# A nanobody against a LytTR family protein

A lysine on a target loop sits among acidic, polar and hydrophobic side chains of the starting nanobody. The target is the LytTR family transcriptional regulator DNA-binding domain-containing protein of Aquirufa antheringensis, or possibly one domain of it. None of these binders has been made or assayed, so all structures and outcomes are computed.

Target sequence: MFVKDGFLFNRMSLRIKINDILWIKGLGNYSILILKNGRTYTSSRTLKVFELLLKEHGFIRPSKFSLVNLAYVIMPSKTPVSILQLKPTLEKIPVSRRRHAEIANLLLQYNS

Starting nanobody: QVQLQESGGGLVQAGGSLRLSCAVSGSGFTILKVDWYRQAPGKQRELVASLLKDGDTFYADSVKGRFTITRDNAKNTVYLQMNSLKPEDTAVYYCHAFVYLLSSRGGFRFYWGQGTQVTVSS

Predicted complex (target, then binder):
């Protein structure tokens, strides 16, 4: 169940805060939440369901297999952006070819 | 809009300290994270420290125990306290912010400061 700052699991005995989620891995009909402390939790929700639930919380979808929290992305130094690296684990998440331009545009900023 | 201005860089002898400031100005946004990156000549830019909205921090291994990132909410300013400086810390230091724009078409944005030079002499 989705609540203001997170998800409730095991009939509300486990709360996972959105800010603790590093990325979410899609595996067929279910998803694995990977937390910044290295712990994982399996959910019967699909990655698409999580993408919709987290739409306003700064997550992006670099491929059909992953949903990544932008707060943990280390800014890449080069283009094209084909890999996202996440802190603190330094996990490397592939970006599908069709997503290269969109992800690169998202990570580009105007400096004033 | 959002503007970032770094200050506090300079020349310091090894073992010394500096405090960098990143003043965040503008309106109509929420700051989700402020990072410090650095880039030495001939090297790729690297993450030094992060401070998330909820107060969580991250430090690169090369600076743990020597650098501290903090925030003054009243001044909307993020600091990097750099102690026990080494010649290897010589670089341009950049402030970087991840924000959410509160406008009707709100969205996530990244902003870079212009950078401040830190030079540590032996």
């Amino acid at each position: 169940m989705f609540v203001k700052d997170g998800f409730l699991f095991n009939r509300m005995s486990l709360r996972i805060k959105i800010n603790d989620i590093l990325w979410i891995k899609g595996l067929g009909n279910y998803s694995i939440l990977i937390l910044k402390n290295g712990r994982t939790y399996t959910s019967s929700r699909t990655l698409k369901v999580f993408e919709l639930l987290l739409k306003e919380h700064g997550f992006i979808r670099p491929s059909k297999f992953s949903l990544v929290n932008l707060a943990y992305v280390i800014m890449p130094s080069k283009t094209p952006v084909s890999i996202l690296q996440l802190k603190p684990t330094l996990e490397k998440i592939p970006v599908s070819r069709r997503r290269h331009a969109e992800i690169a545009n998202l990570l580009l900023q105007y400096n004033s | 809009q959002v503007q970032l201005q770094e200050s506090g860089g300079g020349l310091v002898q090894a073992g010394g300290s500096l405090r960098l400031s990143c003043a965040v100005s503008g309106s109509g946004f929420t700051i989700l994270k402020v990072d410090w990156y650095r880039q030495a000549p001939g090297k790729q830019r690297e993450l030094v420290a992060s401070l998330l909205k909820d107060g969580d921090t991250f430090y690169a291994d090369s600076v743990k125990g020597r650098f501290t990132i903090t925030r003054d909410n009243a001044k909307n300013t993020v600091y990097l306290q750099m102690n026990s400086l080494k010649p290897e810390d010589t670089a341009v230091y950049y402030c970087h912010a991840f924000v959410y724009l509160l406008s009707s078409r709100g969205g996530f944005r990244f902003y870079w400061g212009q950078g401040t030079q830190v030079t540590v002499s032996s």

Numbering runs sequentially along each chain, with no antibody scheme. Each step is compared with the parent, the best design so far.

## CDR3 and the CDR2 edge

Let's talk about Gly106→Asn, at a CDR3 glycine with no steady target contact. It is predicted to help binding. The new residue makes a backbone hydrogen bond to the target's Glu56, and replacing glycine may also steady the loop. This variant becomes the parent.

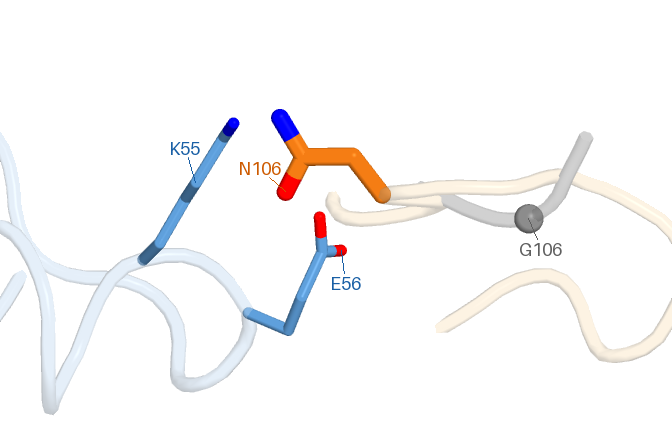
Gly106→Asn near target Lys55 and Glu56, with the old binder laid onto the new pose, the old side chain gray, the new one orange and target residues blue. These views use one predicted model apiece and draw its polar contacts as dashes; the description keeps to bonds found in a majority of the models.

Next is Tyr111→Trp, where the tyrosine rests against the target's Asn111. Following this replacement, the modelled complex is about equally stable. Tryptophan keeps that contact and the binder's Trp112 gains one with the target's Tyr110, but either ring seems to serve. The parent stays.

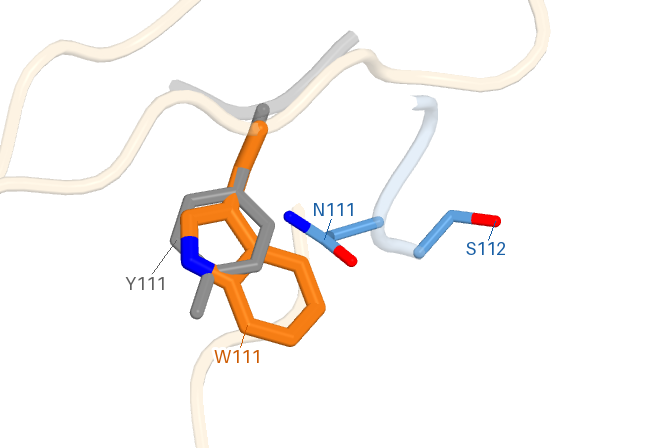
Tyr111→Trp beside target Asn111 and Ser112.

In Leu52→Phe + Lys53→Ser + Phe98→Leu, the old Leu52 touches the target's Tyr72, Phe98 covers its Leu70 and Ala71, and Lys53 has no steady partner. Bearing these replacements, the binder is predicted to bind far less strongly. No reliable pose emerges, so contacts cannot explain the loss or assign blame.

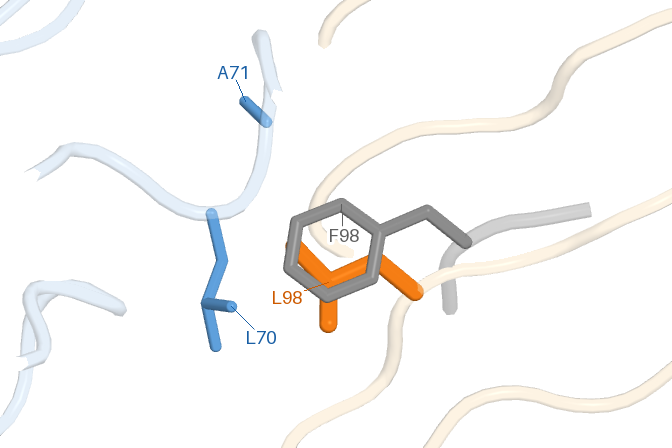
Phe98→Leu beside target Leu70 and Ala71.

Phe110→His alters a ring lying against the target's Leu70, Met75 and Leu107. This variant is expected to bind far less strongly. Of those partners, histidine keeps only Met75, and the binder's Leu47 loses its contact with the target's Lys87. A smaller, polar ring appears to suit this hydrophobic patch poorly.

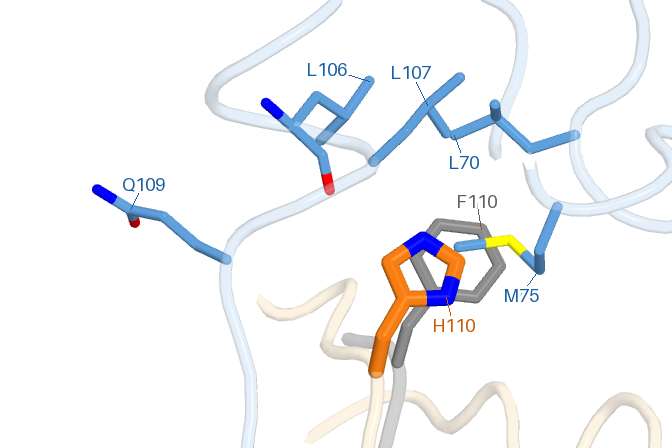
Phe110→His among target Leu70, Met75 and Leu107.

Consider Phe108→Ser, where the ring lies along the target's Glu56, His57 and Gly58. It is predicted to hurt binding badly. Serine only grazes the target, and the binder's Asp35 loses its salt bridge to the target's Lys87, amid other shifts. The broad ring may help seat the whole nanobody.

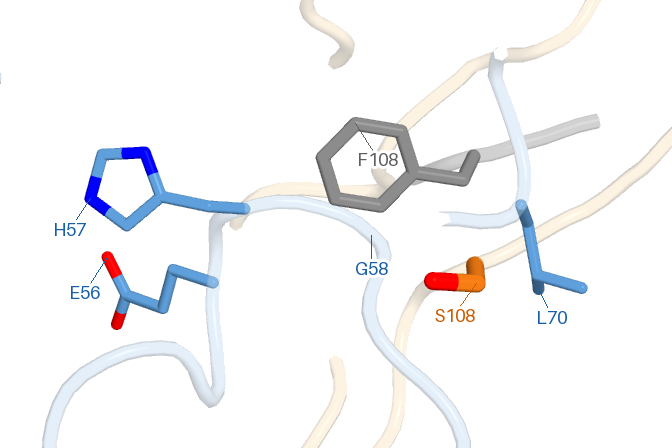
Phe108→Ser near target Glu56, His57 and Gly58.

## Around Lys87 and across to CDR3

Leu52→Phe + Lys53→Ser + Phe58→Tyr changes the leucine on the target's Tyr72, the unpartnered lysine, and a ring on the target's Lys87 and Pro88. Following these replacements, the modelled complex is less stable. Tyr58 keeps both partners and Phe52 adds the target's Ala71, so the contacts do not explain the decline.

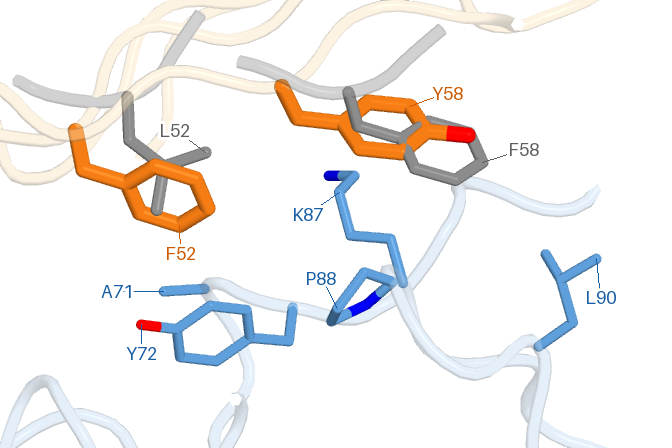
Phe58→Tyr and Leu52→Phe near target Ala71, Tyr72, Lys87 and Pro88.

In Arg105→Leu + Asn106→Ala + Phe110→Ser, the old arginine brushes the target's Glu56, the asparagine hydrogen-bonds to it, and the ring covers the hydrophobic patch. The resulting binder is expected to bind less strongly. Leu105 and Ala106 have no steady partners, and Ser110 retains only the target's Leu107. Lost hydrophobic cover would fit the histidine result, though any of the three could contribute.

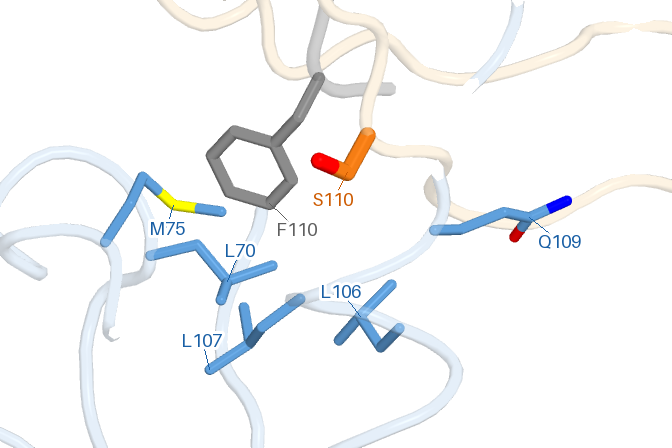
Phe110→Ser near target Leu70, Met75 and Leu107.

Asp35→Lys + Phe58→Leu + Asn106→Ser replaces the acid paired with the target's Lys87, the ring on its Lys87 and Pro88, and the residue bonded to its Glu56. This variant is predicted to bind far less strongly. The pose changes: Lys35 hydrogen-bonds to the backbone of the target's Gln109, while Leu58 and Ser106 lack steady contacts. Repulsion from Lys87 is plausible but is not isolated here.

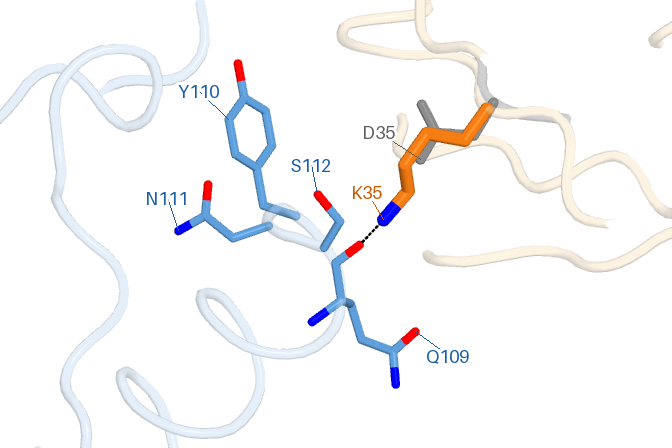
Asp35→Lys near target Gln109, Tyr110 and Asn111, with the old binder laid onto the new pose.

Now take Arg109→Gln, at an arginine that just brushes the target's Gln109. It is predicted to hurt binding. The glutamine gains hydrogen bonds to the target's Gln109 and Asn111, which leaves the loss unexplained. Extra hydrogen bonds do not guarantee a better design.

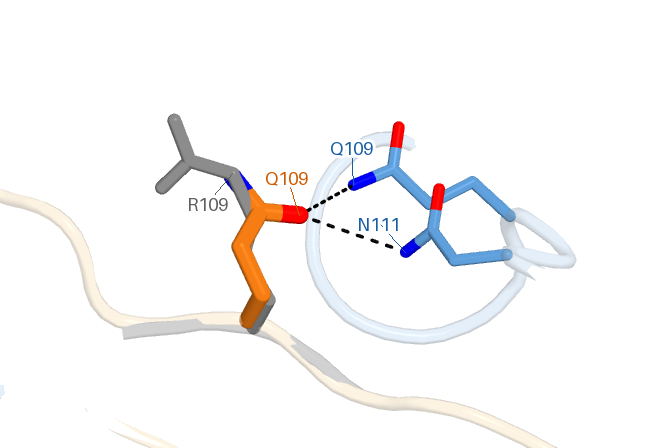
Arg109→Gln beside target Gln109 and Asn111.

Asp35→Thr changes only the salt-bridge partner of the target's Lys87. Following it, the modelled complex is far less stable. Threonine makes no steady contact, and the pose changes again. Both replacements at this position remove the negative charge, suggesting that the salt bridge anchors the nanobody.

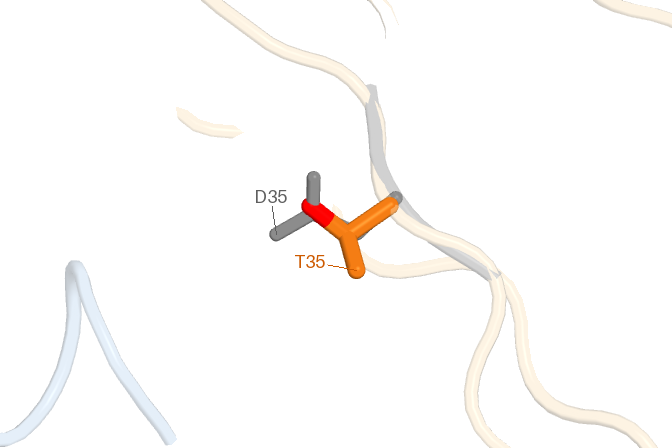
Asp35→Thr, with the old binder laid onto the new pose and no target residue close enough to draw.

Phe58→Asp puts an acid in place of the ring on the target's Lys87 and Pro88. Bearing it, the binder is predicted to bind far less strongly. No dependable pose is found. Although an acid might seem a natural partner for lysine, this position probably needs a flat surface against the proline and the lysine's hydrocarbon stem.

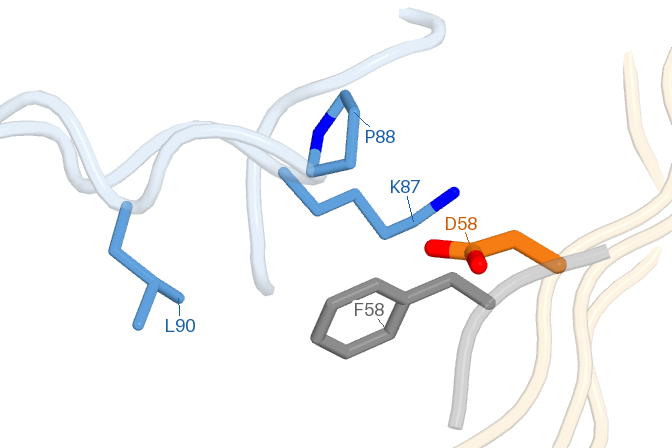
Phe58→Asp near target Lys87, Pro88 and Leu90.

## The rim and the surface around Ala71

Thr30→Ile + Lys53→Ser + Tyr100→Lys changes three residues without steady target contacts. This variant is predicted to bind more strongly. Ile30 and Ser53 remain unpartnered, while Lys100 grazes the target's Glu56. The binder's Arg105 now rests against Glu56 too, and Phe110 gains the target's Leu106. Charge attraction or a better-seated CDR3 may help, but no single replacement can be credited. All three pass into the new parent.

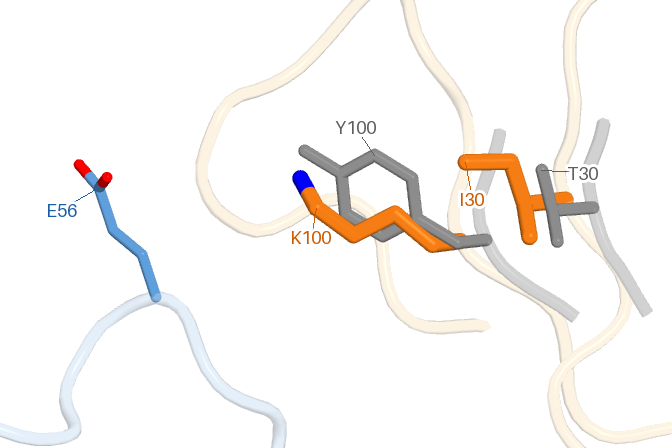
Tyr100→Lys and Thr30→Ile, shown with target Glu56.

Let's turn to Lys33→Val, where the lysine touches the target's Ala71 and lies near its Lys87. It is predicted to help binding. Valine keeps the Ala71 contact, and the binder's Arg45 gains a hydrogen bond to the backbone of the target's Met75. Removing a positive charge beside Lys87 likely relieves repulsion. This variant becomes the parent.

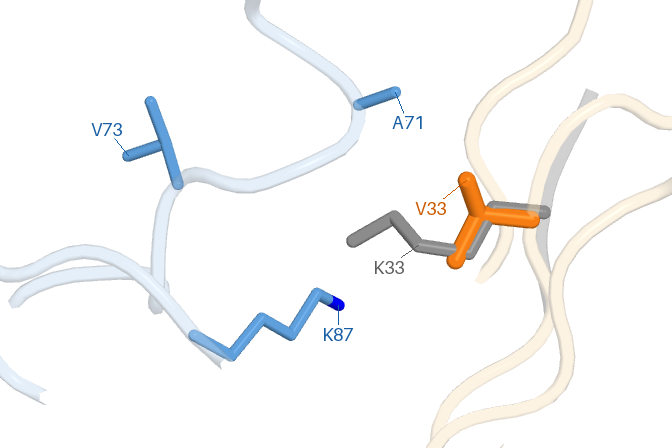
Lys33→Val near target Ala71, Val73 and Lys87.

Leu52→Thr shortens the side chain touching the target's Tyr72. Following it, the modelled complex is about as stable as before. Threonine has no steady partner, so that contact seems to contribute little. The parent stays.

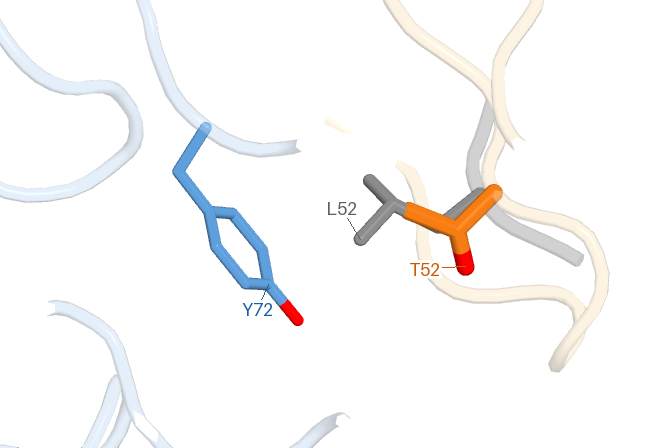
Leu52→Thr beside target Tyr72.

Phe98→Leu, now alone, replaces the ring on the target's Leu70 and Ala71. With it, the binder is expected to bind with roughly unchanged strength. Leucine keeps both contacts, so an aliphatic side chain appears sufficient. The earlier collapse involving this replacement probably depended on its companions or on the different parent. It is not carried forward.

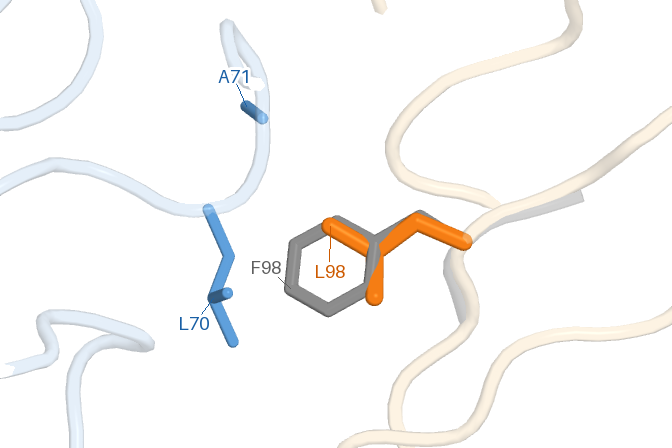
Phe98→Leu against target Leu70 and Ala71.

## The strand positions and their neighbors

Ser50→Gln lengthens a residue that both touches and hydrogen-bonds to the target's Lys87. This variant is expected to bind far less strongly. Glutamine still touches Lys87 but hydrogen-bonds to the backbone of the target's Ala71 instead. It may be too long for the space beside the lysine.

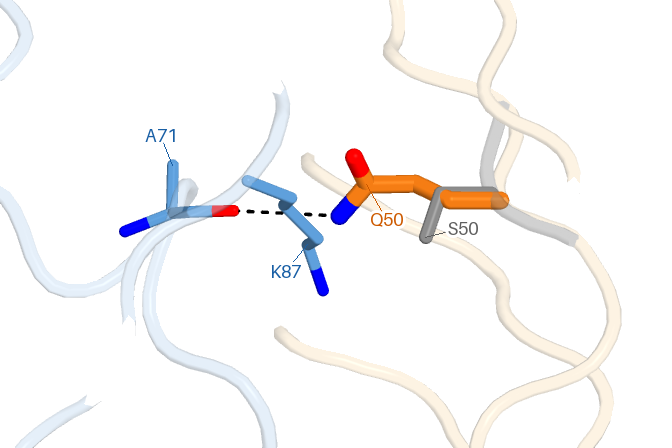
Ser50→Gln near target Ala71 and Lys87.

Consider His96→Tyr, where the histidine lies against the target's Met75. It is predicted to leave binding about the same. Tyrosine keeps the contact, suggesting that the flexible methionine accommodates either ring. The parent stays.

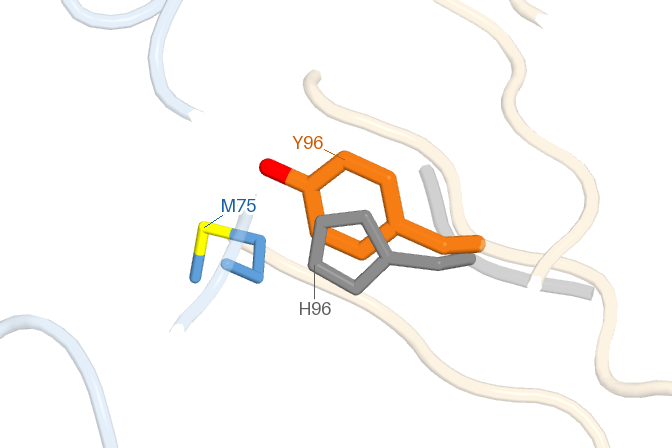
His96→Tyr beside target Met75.

Ser50→Asn tries a shorter amide at the serine bonded to the target's Lys87. Following it, the modelled complex is less stable, though the drop is smaller than with glutamine. Asparagine touches Lys87 but loses the hydrogen bond. Both results suggest that a small hydroxyl fits here better than an amide.

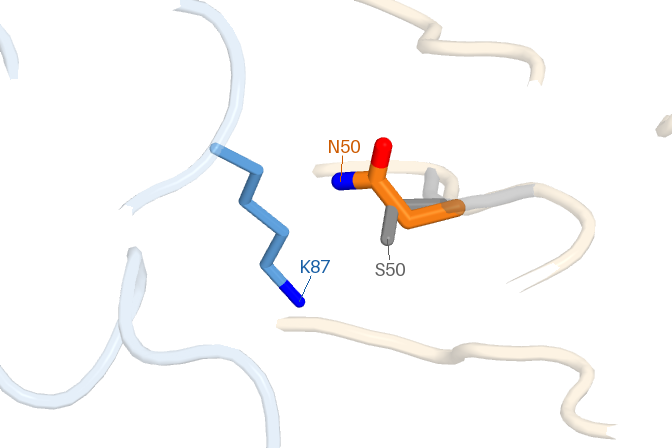
Ser50→Asn beside target Lys87.

In Val33→Thr + Phe98→Asn + Asn106→Val, the old valine touches the target's Ala71, the ring covers its Leu70 and Ala71, and the asparagine by now only skims its Lys55 and Glu56. Bearing these replacements, the binder is predicted to bind less strongly. Thr33 keeps its contact and Val106 sits more closely against its partners, but Asn98 hardly reaches either of its own. Lost hydrophobic contact is a plausible cause, though it is not isolated.

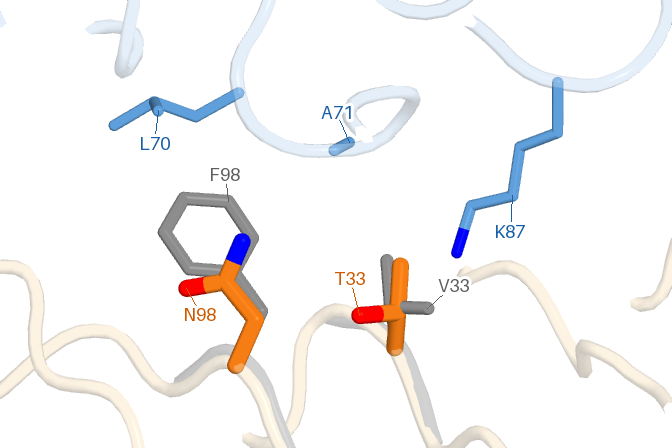
Phe98→Asn and Val33→Thr near target Leu70, Ala71 and Lys87.

## What this target wants

The best design carries Thr30→Ile + Lys33→Val + Lys53→Ser + Tyr100→Lys + Gly106→Asn. It is predicted to bind far better than the starting nanobody, with a confidently modelled interface.

Final nanobody: QVQLQESGGGLVQAGGSLRLSCAVSGSGFIILVVDWYRQAPGKQRELVASLLSDGDTFYADSVKGRFTITRDNAKNTVYLQMNSLKPEDTAVYYCHAFVKLLSSRNGFRFYWGQGTQVTVSS

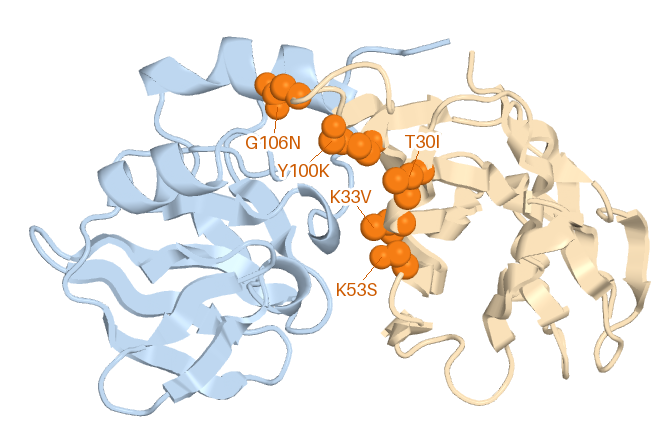
The final complex, with the target pale blue, the binder pale orange and side chains that differ from the start as orange spheres.

Around the target's Lys87, the predictions favor an acid at binder position 35, a small serine at 50, an aromatic ring at 58 and an uncharged valine at 33. In CDR3, they favor phenylalanine at 110 on the target's Leu70, Met75 and Leu107, and another at 108 along its Glu56 to Gly58. They also prefer asparagine to glycine at 106 and arginine to glutamine at 109.

Binder positions 52, 96, 98 and 111 each tolerate an alternative, though 98 probably needs to stay hydrophobic. The framework's Tyr37, Arg45, Leu47 and Trp112 also meet the target, but were never varied. The predictions argue against losing the Asp35 salt bridge, placing positive charge or bulkier amides beside the target's Lys87, and trading the rings at binder positions 58, 108 and 110 for smaller polar side chains.